The target is the 3-hydroxyacyl-[acyl-carrier-protein] dehydratase FabZ from Shewanella denitrificans.

Target sequence: MSNQLNTMDIKEILKYLPHRYPFLLIDRVLDFTRGESLHAIKNVTINEPFFQGHFPVQPVMPGVLILEAMAQATGLLAFKTMSEEPSPNVLYYFAGIDKARFKRVVGPGDQIHFHVKMIKERRGIGVFIGEAYVDGELACSAEIMCARREISK

Starting minibinder sequence: GEEDRERERQFIRFFKSFIRILFSLRNNEDFGDEEERREFLREFKLLFRAYMRDFGADAEEIREFISRLLNAIDGSIEDAEEVLEEVVEAVFSQ

Structure prediction before any mutation:
Amino acid sequence: MSNQLNTMDIKEILKYLPHRYPFLLIDRVLDFTRGESLHAIKNVTINEPFFQGHFPVQPVMPGVLILEAMAQATGLLAFKTMSEEPSPNVLYYFAGIDKARFKRVVGPGDQIHFHVKMIKERRGIGVFIGEAYVDGELACSAEIMCARREISK
Amino acid sequence: GEEDRERERQFIRFFKSFIRILFSLRNNEDFGDEEERREFLREFKLLFRAYMRDFGADAEEIREFISRLLNAIDGSIEDAEEVLEEVVEAVFSQ
């Protein structure tokens, strides 16, 4: 049966990502393959806190937040690849970004589909390629680096 | 208490990511031209203002904190992150 996708609902996501309202930007994982890729979504609504000042007459999701959401998706893939269990002693954090491209505006009513792929991992640094799609159109792409840290003290 | 410390950590984590994005794009000549940097700085200011207001900072506090952060962002990433921690701690300690 090839319909058994590796999904994560919000309750499971909360076990892996430390982010909480209003900073958690991933609603659901639709599938993942350890060491390879993860497909996640964010639903963008008119009630997002980042629309308060950006912009009153034309709500637009800030590009930096699309990148932040993408990085959270890479963090989920990193956790699932390197550890099967959430751990309070491990932190994955956004370490850098390269080759960022923005190709369309994202606003209320859009569902963003994040596709992130692990390219390599070395010395606790994972390198990922991420893409964000809305309505099948590429909205954003980037190379993202995440760093793993143990907080054992 | 503990709930306030956790909200403070959440806020700091979020804006540290933002600062790291700004610094990553600052040195990318193919993407980070002056106009794009200016747009991301404007996004930083707008988001910082909106979220600080939601956590109880008044308009004068927010204006002063933004000024301090913008000055630090022109320097090193370590300075910018340190100022962010100081500013956020001041708001959440009230």

All structures and outcomes here are predictions from a model, and none has been checked by experiment.

Problem: In the binder's first helix, F14 rests against target F23, L65 and E68. What does F14Y do to the starting design, the first parent?

Solution: The mutant is predicted to bind more weakly, so the parent stays. The model cannot place Y14 with confidence, which leaves the cause uncertain. There may be too little room for the added hydroxyl.

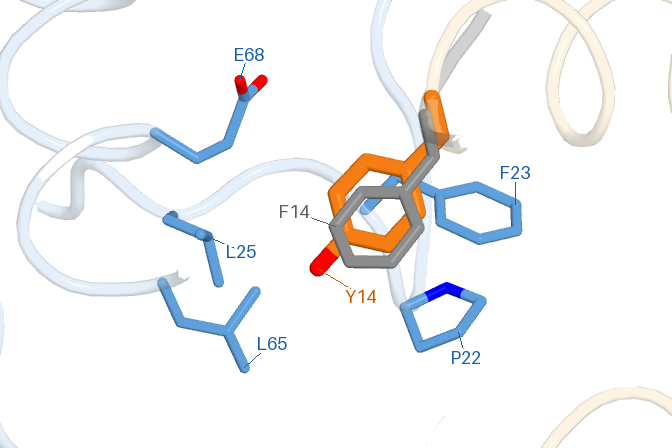
F14Y near target F23, L65 and E68, with the old side chain in gray, the new one in orange and target residues in blue. These views use one predicted model apiece and draw its polar contacts as dashes; some don't hold up in repeat predictions, and the text doesn't count them.

Problem: Binder R13 lies against target P18 and H19, while L46, in the second helix, touches target H54. How does R13L/L46F fare?

Solution: The modelled interface improves, and this design becomes the parent. L13 keeps the same partners, and F46 reaches target G53 as well as H54. Leucine may supply the nonpolar contact without an unneeded charge, and the phenyl ring may cover the loop better, but their contributions cannot be separated.

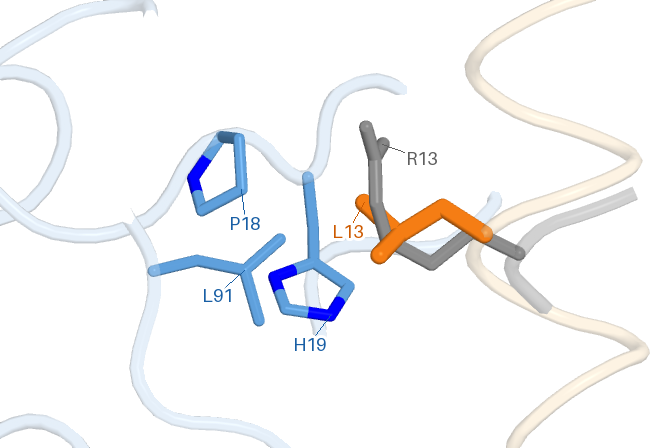
R13L beside target P18 and H19.

Problem: Binder Q10 hydrogen-bonds to the backbone of target P18 and R20 and touches H19, R20 and F23. Binder D30 only grazes target K99. What follows from Q10N/D30W?

Solution: Predicted binding is about the same, and the parent is kept. N10 bonds to the backbone of target R20 and Y21, while W30 leans on target D98. The shorter amide seems able to serve the same loop through a shifted set of hydrogen bonds.

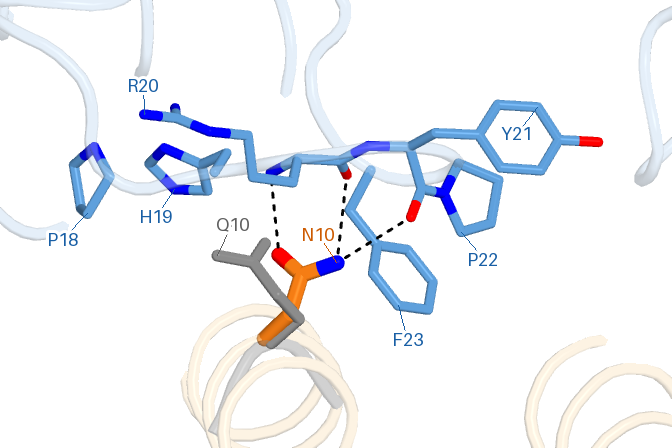
Q10N at the target loop from P18 to F23.

Problem: Midway along the first helix, binder I21 contacts target V64 and F94. What happens with I21V?

Solution: The modelled interface deteriorates, and isoleucine stays. V21 still touches target F94 but loses V64. Being one carbon shorter, valine probably cannot span this hydrophobic patch.

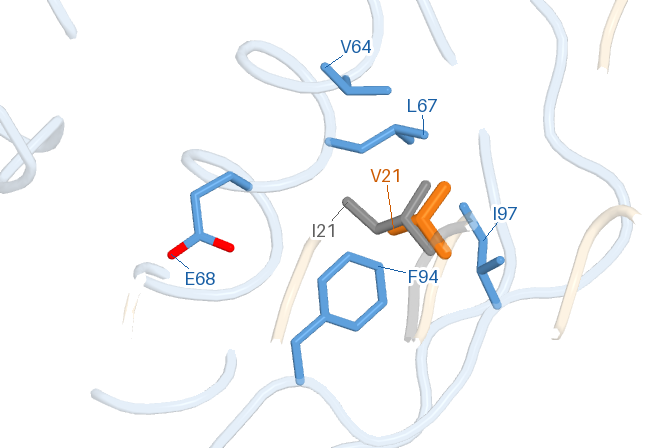
I21V near target V64, L67 and F94.

Problem: Binder F11 brushes target F23, and binder S17 hydrogen-bonds to target E68 and touches F94. How does F11W/S17W compare with the parent?

Solution: This variant is predicted to bind more weakly and is dropped. W11 settles against target F23, and W17 contacts V64, L67, E68 and F94 while still bonding to E68. However, binder Q10, F18 and R20 lose contact with target F23, L65 and A95, respectively. The bulky rings may gain their contacts at the expense of the rest of the helix.

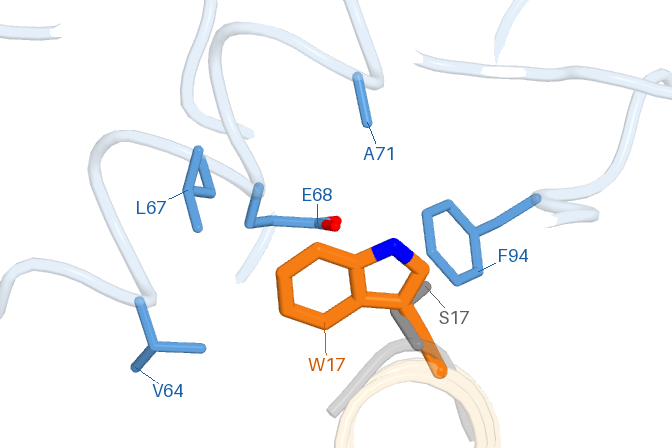
S17W among target V64, L67, E68 and F94.

Problem: Binder Q10 bonds to the backbone of target P18 and R20, whereas binder N28 has no consistent partner in this parent. What is the effect of Q10N/N28Y?

Solution: The modelled interface is essentially unchanged, so neither mutation is carried forward. N10 again bonds to the backbone of target R20 and Y21, and Y28 finds no lasting contact. This supports the inference that either amide can work at position 10.

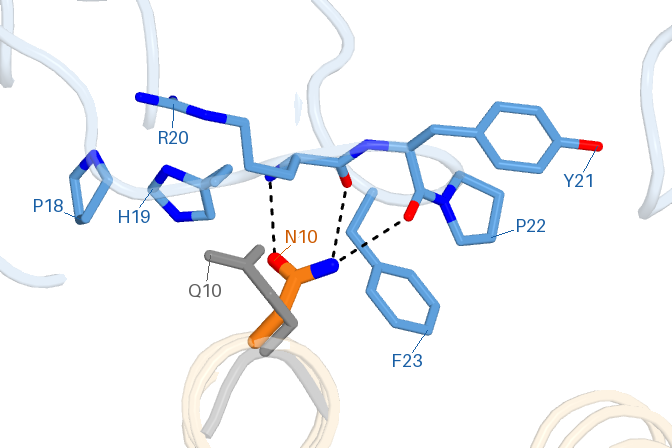
Q10N beside target R20, Y21 and F23.

Problem: Binder F31 touches target A100, and F40, in the second helix, sits against target G63, V64 and F102. What does F31L/F40Y do?

Solution: The pair is predicted to bind more weakly, and the parent stands. L31 makes no stable contact, while Y40 keeps target V64 and F102 but loses G63. Either loss could matter, and a hydroxyl may fit poorly at this largely nonpolar site.

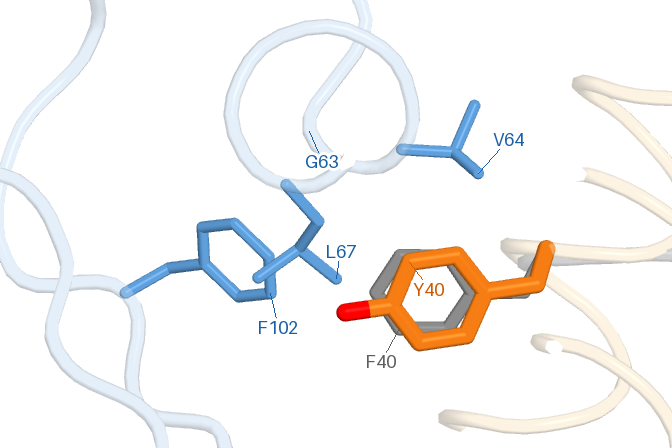
F40Y near target G63, V64 and F102.

Problem: With binder F40 still against target G63, V64 and F102, what comes of F40L alone?

Solution: The mutant is predicted to bind more tightly and takes over as parent. L40 keeps the same partners, and hydrogen bonds appear nearby, from binder N28 to the backbone of target I97 and from the backbone of binder D30 and F31 to target R101. The smaller side chain may let that part of the binder settle closer.

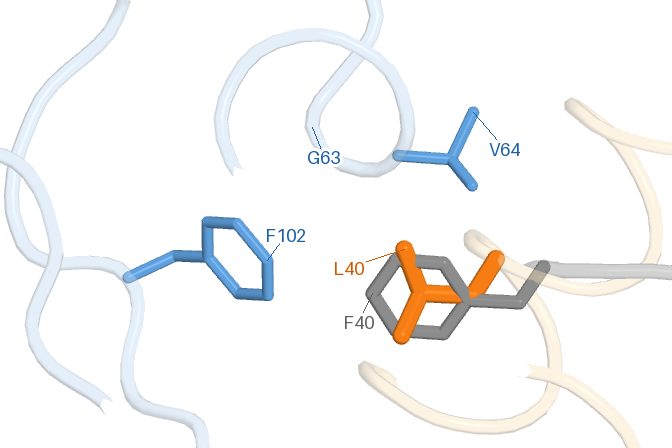
F40L with target G63, V64 and F102.

Problem: Binder Q10 bonds to the backbone of target P18 and R20, and binder F46 covers target Q52, G53 and H54. How does Q10M/F46L fare?

Solution: The modelled interface deteriorates sharply, and both mutations are discarded. M10 touches target P18 and F23, but its side chain cannot replace the amide's hydrogen bonds. L46 contacts target H54 and F55, giving up Q52 and G53. Both changes are plausible causes of the drop.

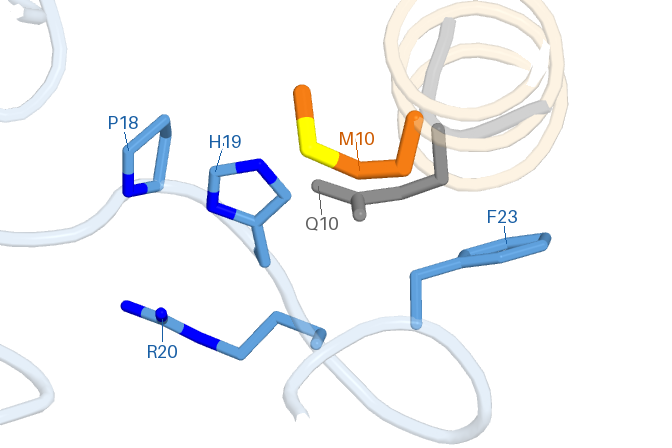
Q10M beside target P18, R20 and F23.

Problem: Binder F14 contacts target F23, L65 and E68, and one turn along, binder F18 contacts target V64, L65 and E68. What happens with F14H/F18L?

Solution: The modelled interface improves, making this the new parent. H14 retains only target F23, and L18 merely skims its former partners, so the contacts do not explain the gain. Two phenyl rings may have crowded the area around target E68, which would also fit the result for F14Y.

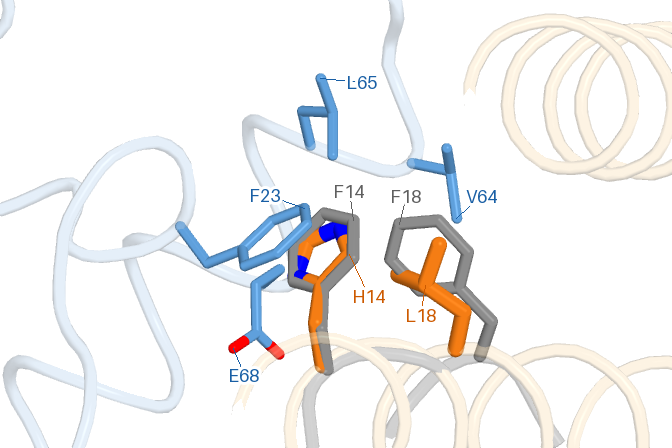
F14H and F18L facing target F23, V64, L65 and E68.

Problem: Binder S17 hydrogen-bonds to target E68, and binder L18 lightly touches target V64, L65 and E68. What does S17D/L18G do?

Solution: Weaker binding is predicted, so the parent is retained. D17 bonds to target H19 and lies against E68 and F94, G18 only grazes E68, and binder H14 gains a hydrogen bond to E68. Placing an acid beside glutamate may be unfavorable, and glycine both removes a side chain and tends to destabilize helices.

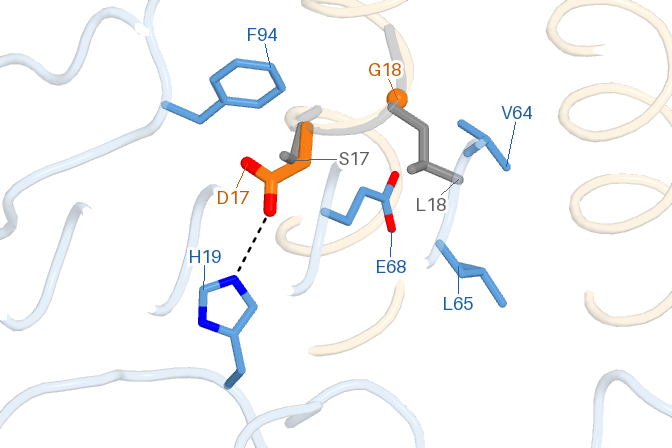
S17D and L18G near target H19, E68 and F94.

Problem: Binder N28 now bonds to the backbone of target I97 and touches D98, while the backbone of binder D30 bonds to target K99 and R101. How does N28F/D30A compare?

Solution: Predicted binding hardly changes, and the parent stays. Neither F28 nor A30 holds a contact, but binder L18, S24 and L25 pick up target L65, G96 and I97, respectively. The lost hydrogen bonds may contribute little, or the new packing may offset them.

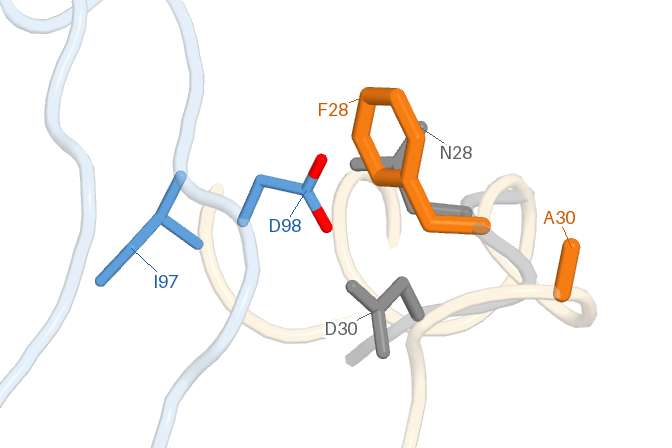
N28F and D30A near target I97 and D98, with the old binder laid onto the new pose.

Problem: Binder Q10 still bonds to the backbone of target P18 and R20, and binder F31 touches target I97 and A100. What follows from Q10W/F31Y?

Solution: This design is predicted to bind much more weakly and is set aside. W10 bonds to target P18 but loses the R20 hydrogen bond and the H19 contact. Y31 lies against target A100 and F102. Together with the methionine trial, this suggests that the loop prefers an amide at position 10, although neither trial changes that position alone.

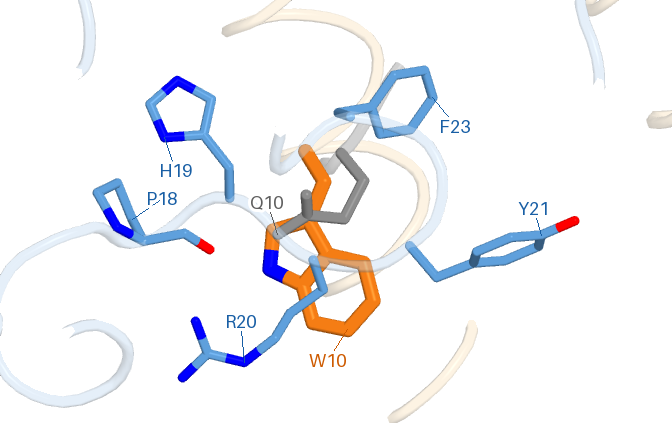
Q10W beside target P18, H19, R20 and F23.

Problem: Binder S24 touches target I97 and bonds to its backbone, binder E36 does the same with target F102, and binder A50 has no regular partner. What is the effect of S24N/E36M/A50L?

Solution: Tighter binding is predicted, and the triple mutant becomes the parent. N24 keeps the I97 bond and adds target G96, M36 lies against target A100 and F102, and L50 reaches target Q52. Binder R20 also gains a bond to the backbone of target A95, and binder L25 meets target I97 and A100. Broader packing probably helps, though no single mutation can be credited.

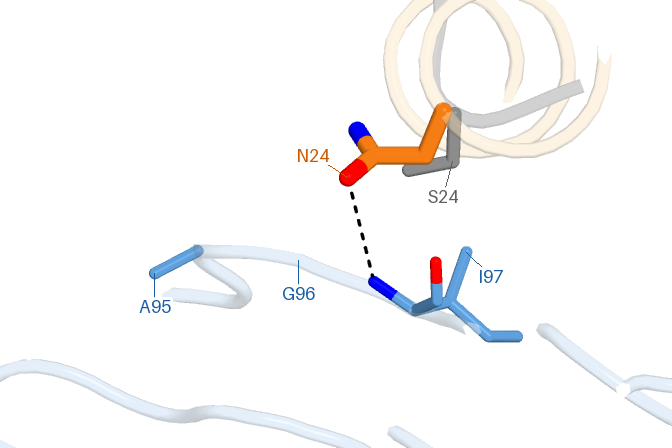
S24N along target A95, G96 and I97.

Problem: In the second helix, binder E39 just brushes target H54, while binder E43 touches target P62 and bonds to the backbone of G63 and V64. How does E39K/E43R fare?

Solution: The modelled interface deteriorates markedly, so both glutamates stay. K39 has no stable partner, R43 keeps only target P62, and binder R20 loses its bonds to the backbone of target F94 and A95. Target G63 and V64 begin a helix, where free backbone NH groups suit a carboxylate. Arginine cannot accept their hydrogen bonds, making E43R the likelier cause.

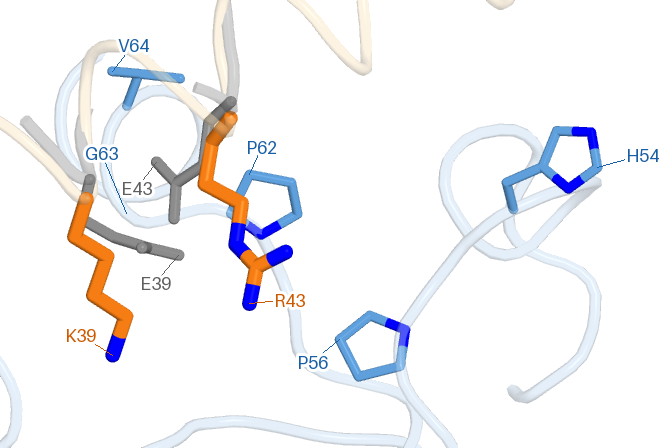
E39K and E43R near target H54, P62, G63 and V64.

Problem: Binder D30 has no persistent target contact in this parent. What does D30E do?

Solution: The modelled interface is neither better nor worse, and the parent is kept. E30 forms a salt bridge with target R101 but also approaches the like charge of target D98. The attraction and repulsion may cancel.

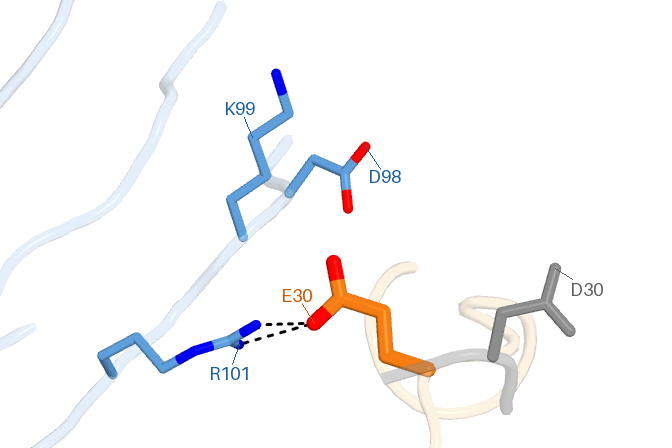
D30E near target D98, K99 and R101.

The best design overall carries R13L/F14H/F18L/S24N/E36M/F40L/L46F/A50L. It has a confidently modelled interface and is predicted to bind much more tightly than the starting design.

Final sequence: GEEDRERERQFILHFKSLIRILFNLRNNEDFGDEEMRRELLREFKFLFRLYMRDFGADAEEIREFISRLLNAIDGSIEDAEEVLEEVVEAVFSQ

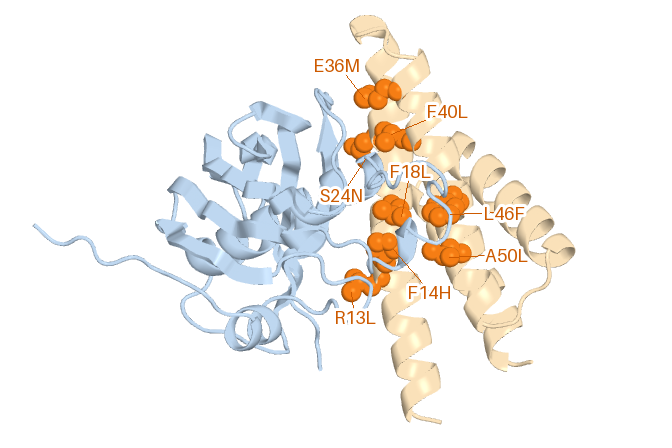
The final complex, with the target in pale blue, the binder in pale orange and side chains that differ from the start as orange spheres.

For this target, the predictions favor polar side chains that meet exposed backbone: an amide at binder position 10 for the loop around target R20, arginine at 20 for target F94 and A95, asparagine at 24 for target I97, and glutamate at 43 for target G63 and V64. A small hydroxyl at 17 suits target E68.

Around these, they favor well-fitted packing. The clearest cases, each tested alone, are isoleucine over valine at binder position 21 and leucine over phenylalanine at 40, both beside target V64. Support for L13, H14, L18, N24, M36, F46 and L50 comes only from combined mutations, while positions 28 and 30 appear tolerant.

The predictions disfavor tyrosine at 14 and, with less certainty because other mutations came along, methionine or tryptophan at 10, tryptophan or aspartate at 17, glycine at 18, tyrosine at 40 and arginine at 43. Extra bulk appears useful only where it leaves neighboring contacts intact.